# Fitting an antibody Fv to a charged loop surface on an enamine/imine deaminase

This site on the enamine/imine deaminase from Actinomycetes posed a problem of mixed charge. It consisted mostly of loops, with arginines and aspartates close together and few hydrophobic side chains. A binder covering such a surface has to make up for the water it strips from charged groups of both signs.

Target sequence: MTVQRAEKIATSPDWYVPYKISQAIKANGLIHVSGQAGIDERGRTVSDEFLAQGRQAFANIRRVLAEAGADLDDVVKVGIFVTDMAANLDKVIALRGEFLSEPYPADTLLEVSALARPDWQIEVEVTALAR

Starting Fv: VH: QVQLVQSGAEVKKPGASVKVSCKASGYTFTSYDMHWVRQAPGQGLEWMGRIKPKYGLTKYAPRLQDRVTMTRDTSTSTVYMELSSLRSEDTAVYYCAREDKSASLDYWGQGTTVTVSS VL: DVVMTQSPLSLPVTLGQPASISCKSSQSDPMFPDGGLLHWFQQRPGQSPRRLIYKLDNRTSGVPDRFSGSGSGTDFTLKISRVEAEDVGVYYCMQNTTWGTTFGQGTRLEIK

Predicted starting complex, target first:
């Protein structure tokens, strides 16, 4: 039995073209969204402030999900990666409450030593149900 | 107010090592990376490396990585830069500088003169 | 590795006239293609460097508005709209990117 190929999901513009990753892949009833940082559609970090970066990361996820006909209410798993947990754990909890709702998705929250750019403080990835 | 206070001037012979300290105050030490930058007489700024003080993770300039070691002591909010196998071209002023959340160097130490002479 | 090249290396300027300093990187940062992690520093004679501009065009608190930064890709510029006597010193660009941290070789600004 042959399983059908995955579908690439992209925004216009696609801010991930230079980095050789897809913004999302839809396969087997799931949408796998690449980790999003607090960047605008030109790839500029939007702020030095943790919450502003987190809000932009979730806005990017919402925009990518919309290209697949989905929204944040379809998210079943979230990965959250931060560079300073002690300073920002309360802000992570606030971001979850701002963008997600009951029943809250399954979640992994980690502190990392660095993200891909020196000024990135948070990165968020999600898996969502298709349709 | 953020302050970075460095150890005093050093005179060394070729082949020796030098260890320069930079004591930080006025901010949460473990939340900001620390860089070391040197300047030979009449020359420009040369980046040497940086340390992430929370876990002691380092990155060094490729030209220096075989000879430079950066460490920190979180209990005293102090970073250290050690340069081994000193040569006359290592004569320079050595600066510590803090990286802020914009990935820029917002505060600089007063500098430490290291003179390497035979 | 990234090389940052400044021009000119020596810049004599008449008081009250504008000055412009160029900084070019040897390659674009793939994670921030417009070079938004490009910073400018001033070193007055006998002093430690101090930050002037961060992230292309943001002035550090206390820096006069006659200083401005601009650029994109690999080409960046620091401008002084009207040079004053206290502006004498050496100016450095710096990029802190995925490829590492690198300074330009410096531009010495002098009053002629």
């Amino acid at each position: 039995m042959t399983v059908q190929r995955a579908e690439k999901i992209a925004t216009s513009p696609d801010w991930y073209v230079p980095y050789k990753i897809s913004q999302a892949i839809k396969a087997n009833g799931l949408i796998h969204v690449s980790g999003q940082a607090g960047i605008d559609e030109r790839g500029r970090t939007v702020s030095d402030e943790f919450l502003a970066q987190g809000r932009q990361a979730f806005a990017n996820i919402r925009r990518v999900l919309a290209e697949a006909g989905a929204d944040l209410d379809d998210v079943v798993k979230v990965g959250i990666f931060v560079t300073d947990m002690a300073a920002n754990l309360d802000k992570v909890i606030a971001l979850r409450g701002e963008f997600l709702s009951e029943p809250y998705p399954a979640d992994t929250l980690l502190e990392v030593s660095a993200l891909a750019r020196p000024d990135w403080q948070i990165e968020v990835e999600v898996t969502a149900l298709a349709r | 107010q953020v302050q970075l206070v460095q150890s005093g001037a050093e005179v060394k012979k070729p082949g020796a090592s030098v260890k320069v300290s930079c004591k930080a105050s006025g901010y949460t030490f473990t939340s900001y990376d620390m860089h070391w930058v040197r300047q030979a007489p009449g020359q420009g700024l040369e980046w040497m490396g940086r340390i992430k003080p929370k876990y002691g993770l380092t990155k060094y300039a490729p030209r220096l990585q075989d000879r430079v070691t950066m460490t920190r002591d979180t209990s005293t909010s102090t970073v250290y830069m050690e340069l081994s196998s000193l040569r006359s071209e290592d004569t320079a002023v050595y600066y510590c500088a803090r990286e802020d959340k914009s990935a820029s160097l917002d505060y600089w130490g007063q500098g430490t003169t290291v003179t390497v002479s035979s | 590795d990234v090389v940052m090249t400044q021009s000119p290396l020596s810049l004599p300027v008449t008081l009250g006239q504008p000055a412009s300093i160029s900084c070019k990187s040897s390659q674009s940062d793939p994670m921030f293609p417009d070079g938004g992690l490009l910073h400018w520093f001033q070193q007055r004679p006998g002093q430690s460097p101090r930050r002037l501009i961060y992230k292309l065009d943001n002035r550090t608190s206390g820096v006069p508005d006659r200083f401005s930064g601009s650029g994109s890709g690999t080409d960046f510029t620091l401008k002084i709209s009207r040079v004053e006597a206290e502006d004498v010193g050496v100016y450095y660009c710096m990029q802190n990117t995925t490829w590492g941290t690198t300074f330009g070789q410096g531009t010495r600004l002098e009053i002629k």

All structures were computational predictions, and all outcomes came from scoring those modelled interfaces, with nothing measured. Binder residues are marked VH or VL and numbered sequentially along each chain, without an antibody numbering scheme. Unmarked residues belong to the target. Each mutant was built on the running best, initially the starting Fv, and compared with it.

## 1. VL L to W at position 37

VL L37, in CDR-L1, lay against the target loop formed by R117, P118 and D119. The mutant scored far below the running best and was dropped. No reliable binding pose was predicted, so its contacts were unknown. The indole may have been too large for the space that leucine occupied.

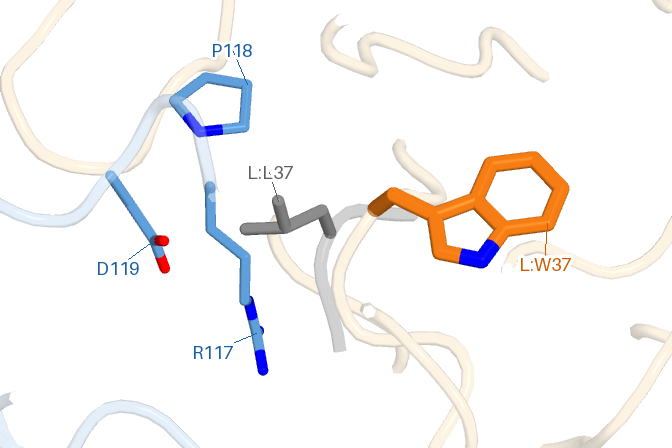
VL L to W at position 37 beside R117, P118 and D119, with the old side chain gray, the new one orange and target residues blue. These views use one predicted model apiece and draw its polar contacts as dashes; some don't hold up in repeat predictions, and the text doesn't count them.

## 2. VH K to S at position 101

In CDR-H3, VH K101 only grazed D48, D84, D119 and Q121. With serine the design scored far below the running best, and lysine stayed. The complex could not be modelled with confidence. A long, positive side chain near these aspartates may have mattered more than its light contacts suggested.

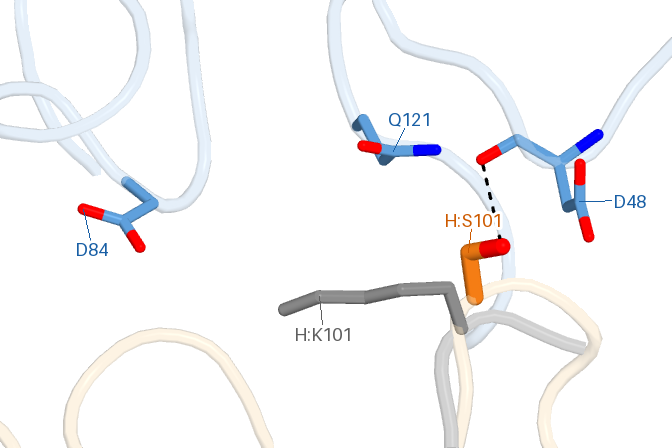
VH K to S at position 101, with D48, D84 and Q121.

## 3. VH K to N at position 54

VH K54, in CDR-H2, formed a salt bridge with E111 on a target strand. This mutant scored about level with the running best and was not kept. Asparagine made no lasting contact, and VL M31 lost its packing against R117. New contacts of VL P30 with P18 and VL P33 with G43 perhaps offset those losses.

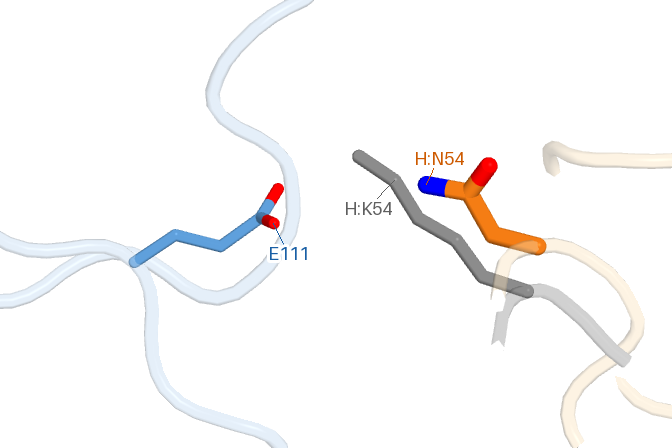
VH K to N at position 54, with E111.

## 4. VL L to G at position 37

This mutation removed the side chain that rested on R117, P118 and D119. The mutant scored below the running best and was set aside. Glycine held no consistent contact, and VL K55 lost its salt bridge to D119, although VL D34 gained one to R117. Taken with the tryptophan result, this suggested a space suited to a medium-sized side chain.

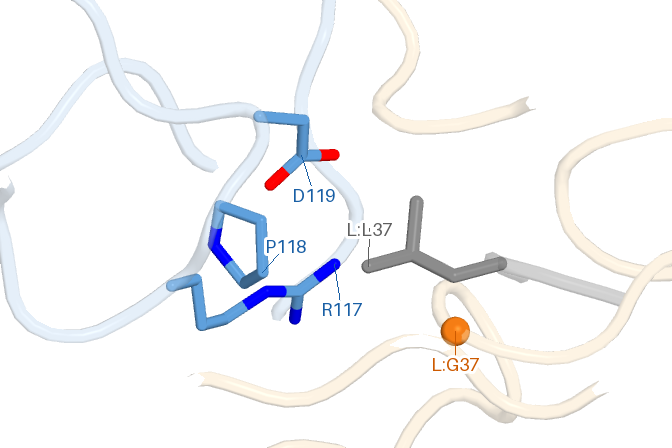
VL L to G at position 37, with R117, P118 and D119.

## 5. VH S to Y at position 31

VH S31, in CDR-H1, was hydrogen-bonded to D84. Tyrosine scored roughly even with the running best, so serine remained. The ring lay against A87 and the hydrogen bond was gone, apparently a fair exchange. Elsewhere, VL D57 gained a salt bridge to R44, while VL M31 stopped packing against R117.

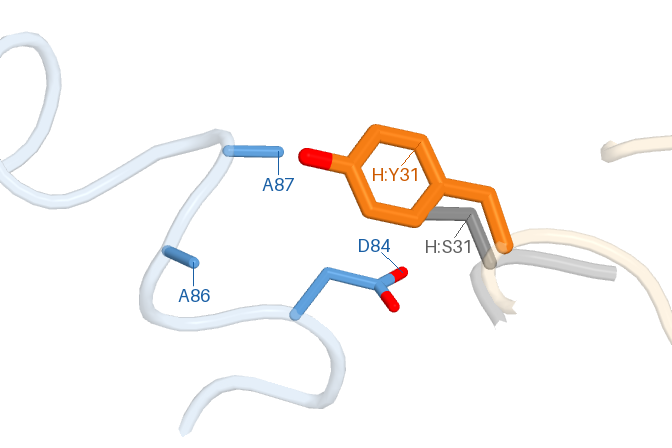
VH S to Y at position 31, with D84, A86 and A87.

## 6. VL K to Y at position 55

VL K55, in CDR-L2, made salt bridges with D48 and D119. The mutant scored above the running best and took its place.

Tyrosine lay across T45, D48 and D119, hydrogen-bonded to D119 and made a backbone hydrogen bond with R44. VL D57 also paired with R44. In return, the hydrogen bonds from VH Y55 to E111 and VH S102 to D48 disappeared, and VH D100 came near the like charge of D48. Exposed salt bridges often yield little net energy, so a ring offering both packing and hydrogen bonding plausibly suited this patch better.

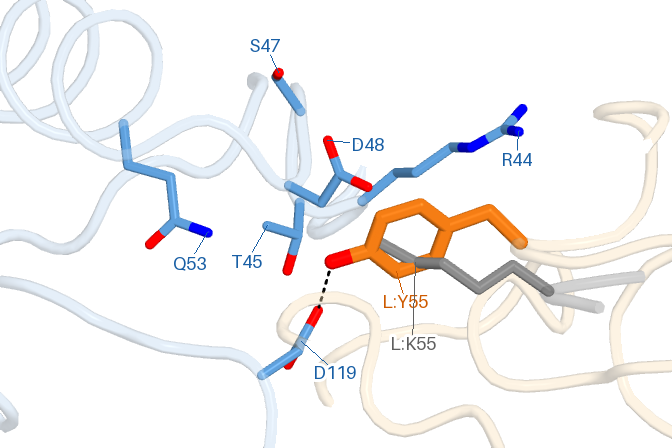
VL K to Y at position 55, with R44, T45, D48 and D119.

## 7. VH S to Y at position 102

In the new running best, VH S102 of CDR-H3 only brushed D48 and D119. Tyrosine scored far below serine and was discarded. It packed against S47 and D48 and hydrogen-bonded to the D48 backbone. Despite these and other gains, VH A103 lost its packing with D119, as did VL D34 with R44. The bulky ring may have disturbed the fit of the surrounding loops.

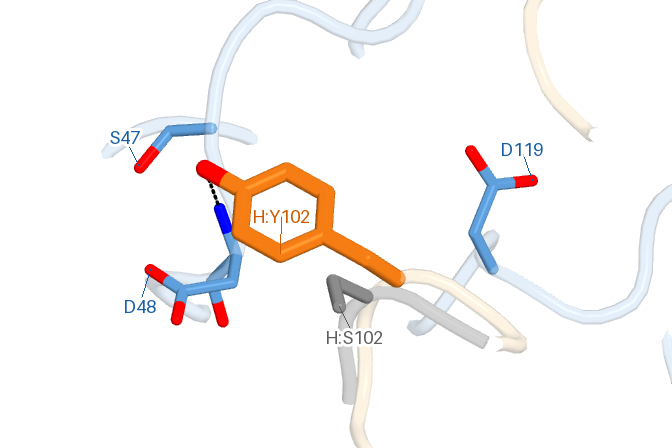
VH S to Y at position 102, with S47, D48 and D119.

## 8. VL M to F at position 31 and VL L to G at position 37

VL M31, in CDR-L1, touched Y16, Y19 and R117, with backbone hydrogen bonds to Y19 and R117. VL L37 rested on D119. The double mutant scored below the running best, and neither mutation was kept.

Phenylalanine met Y19, A116 and R117 and retained only the backbone bond to R117. Glycine had no stable contact, and VL Y55 lost its packing against D48. Removing leucine had already been costly in mutant 4, but this pair could not separate the two effects.

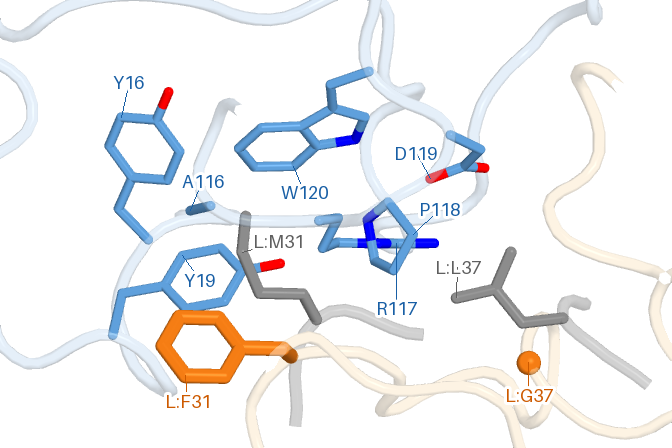
VL M to F at position 31 and VL L to G at position 37, with Y16, Y19, A116, R117 and D119.

## 9. VH S to R at position 102

VH S102 sat at the fringe of D48 and D119. The arginine mutant scored below the running best, which stood. Arginine packed against D48 and formed a salt bridge with it, and VH Y55 regained its bond to E111. However, VL Y55 lost its packing against T45 and D48, suggesting that the long side chain competed with that tyrosine for the same surface.

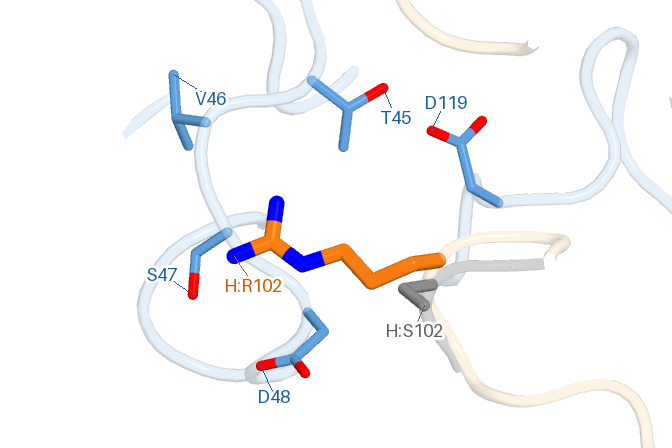
VH S to R at position 102, with T45, S47, D48 and D119.

## 10. VH K to N at position 54

VH K54 still paired with E111, now in a design carrying VL Y55. This time asparagine scored below the running best, and lysine was retained. VH N54 hardly reached E111, although VH Y55 hydrogen-bonded to it. Packing was also lost between VL D34 and R44 and between VL Y55 and D48. The contrast with mutant 3 suggested that the cost of losing the salt bridge depended on the rest of the interface.

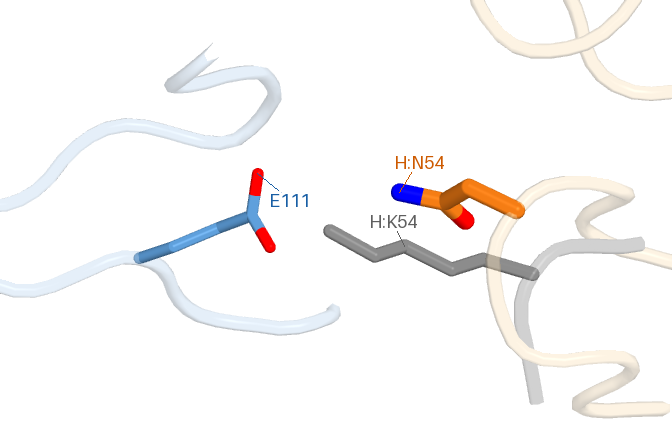
VH K to N at position 54, with E111.

## 11. VH E to D at position 99

VH E99, in CDR-H3, made only glancing contact with P118. The shorter acid scored below the running best and was not adopted. It had no persistent target contact. VH A103 lost its packing with D119 and VL T98 its hydrogen bond to the A116 backbone, while VL P33 met P18 and Y19. Drawing the charge closer to the main chain may have shifted CDR-H3.

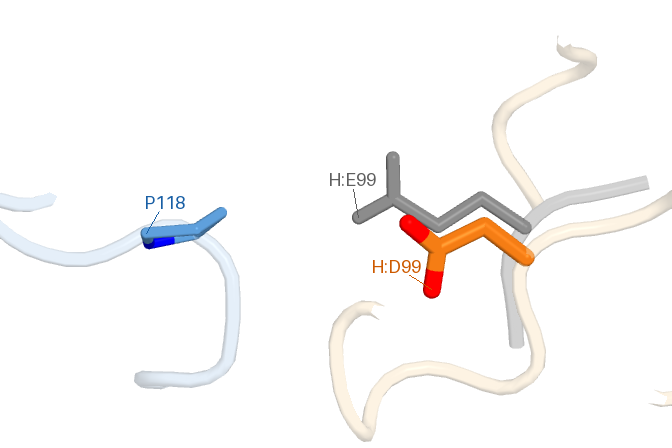
VH E to D at position 99, with P118.

## 12. VH S to A at position 102 and VL F to Q at position 32

VH S102 skimmed D48 and D119, while VL F32, in CDR-L1, lay against G43 and R117. Together the mutations scored above the running best, and both were carried forward.

Alanine touched the aspartates as lightly as serine had. Glutamine packed against R44 and R117 and hydrogen-bonded to R117, and VH Y55 recovered its bond to E111. An amide can accept a hydrogen bond from arginine, which offered one explanation, but neither mutation was tested alone.

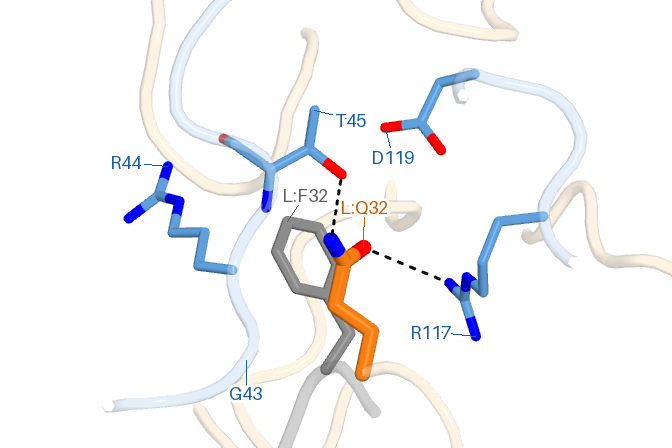
VL F to Q at position 32, with G43, R44 and R117.

## 13. VH A to D at position 103 and VL T to R at position 98

VH A103, in CDR-H3, sat against P118 and D119, and VL T98, in CDR-L3, hydrogen-bonded to the A116 backbone. The pair scored far below the running best and was rejected. The prediction gave no trustworthy pose. Aspartate may have been repelled by D119, or arginine may have fitted poorly near R117, and either or both could have been responsible.

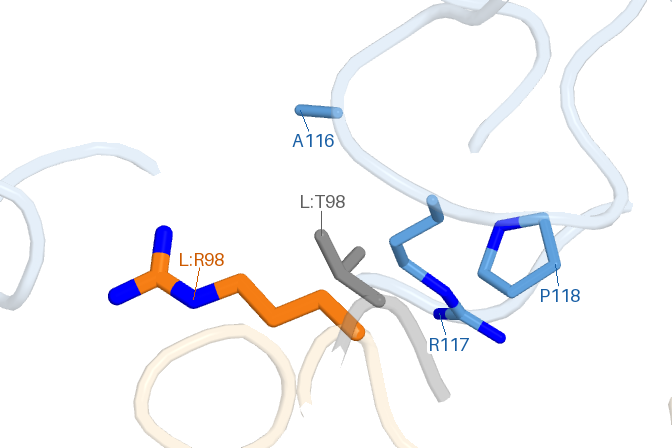
VL T to R at position 98, with A116, R117 and P118.

## 14. VL M to F at position 31

VL M31 lay against Y19 and R117 and made a backbone hydrogen bond with Y19. The mutant scored on a par with the running best, so methionine stayed. Phenylalanine kept that packing and added P18 but lacked the hydrogen bond. Either hydrophobic side chain seemed acceptable, which pointed to glycine as the likelier problem in mutant 8, although the backgrounds differed.

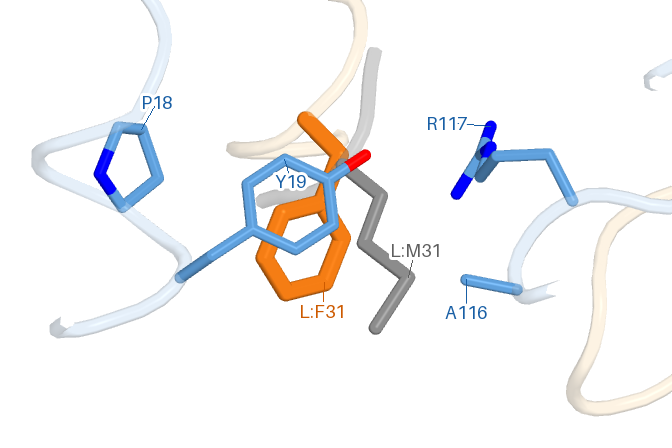
VL M to F at position 31, with P18, Y19, A116 and R117.

## 15. VH E to Q at position 99

VH E99 still only just reached P118. Glutamine scored above glutamate, and this mutant became the running best. Its contact with P118 remained marginal, while VH Y55 gained packing against S113 and VL L37 lost it against R117. These contacts did not explain the gain. Given the aspartate result, keeping the length while removing a negative charge near an acidic patch may have helped.

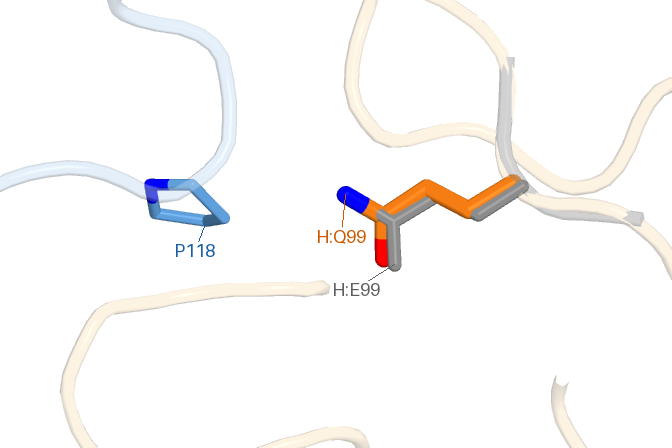
VH E to Q at position 99, with P118.

## 16. VH K to Y at position 101

VH K101 now packed against D48 and Q121. The tyrosine mutant scored far below the running best and was dropped. The ring touched the same residues. VH Y55 lost its packing with S113 and VL D29 its salt bridge to R117, although VL M31 gained W120 and VL L37 regained R117. Since both serine and tyrosine fared badly here, the positive charge was probably important.

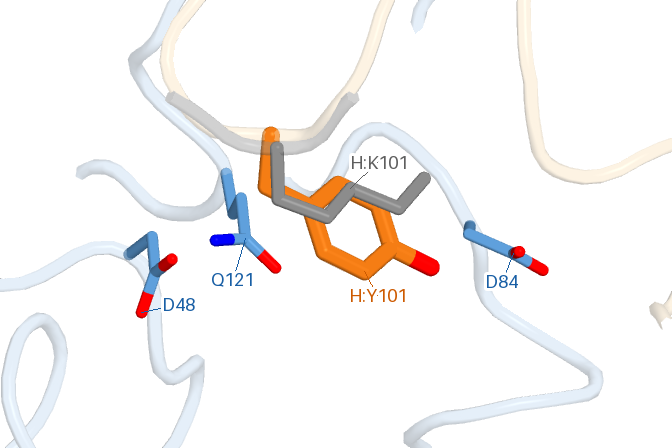
VH K to Y at position 101, with D48, D84 and Q121.

## The best design

Mutant 15 was the best overall. It scored far above the starting Fv, and its interface was predicted with confidence. In VH it carried E to Q at position 99 and S to A at position 102. In VL it carried F to Q at position 32 and K to Y at position 55.

Final Fv: VH: QVQLVQSGAEVKKPGASVKVSCKASGYTFTSYDMHWVRQAPGQGLEWMGRIKPKYGLTKYAPRLQDRVTMTRDTSTSTVYMELSSLRSEDTAVYYCARQDKAASLDYWGQGTTVTVSS VL: DVVMTQSPLSLPVTLGQPASISCKSSQSDPMQPDGGLLHWFQQRPGQSPRRLIYYLDNRTSGVPDRFSGSGSGTDFTLKISRVEAEDVGVYYCMQNTTWGTTFGQGTRLEIK

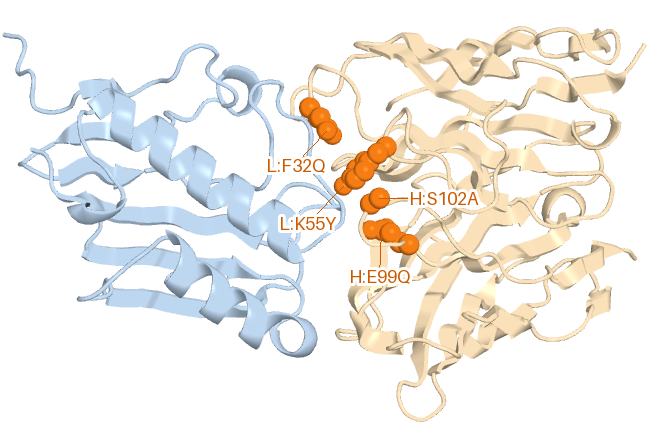
The whole final complex, with the target pale blue, the binder pale orange and side chains that differ from the start as orange spheres.

## What the target wanted from a binder

At the acidic patch of D48 and D119, the predictions favored lysine at VH 101 and a packing, hydrogen-bonding tyrosine at VL 55. They also favored a small residue at VH 102 and neutral glutamine at VH 99.

Along the loop from A116 to D119, they preferred medium-sized leucine at VL 37 and accepted methionine or phenylalanine at VL 31, against Y19 and R117. The best model also had glutamine at VL 32 bonded to R117, alanine at VH 103 against P118 and threonine at VL 98 bonded to the A116 backbone, though these positions were changed only in double mutants.

Around this core, VL D29, D34 and D57 paired with R117, R42 and R44 respectively, and were never mutated. Lysine at VH 54 was favored opposite E111 once VL Y55 was present.

The predictions argued against bulk at VH 102, tryptophan or glycine at VL 37, an uncharged residue at VH 101, a shorter acid at VH 99, and adding charges at VH 103 and VL 98 together. They favored a close fit across neighboring loops over an extra salt bridge gained at the expense of nearby packing.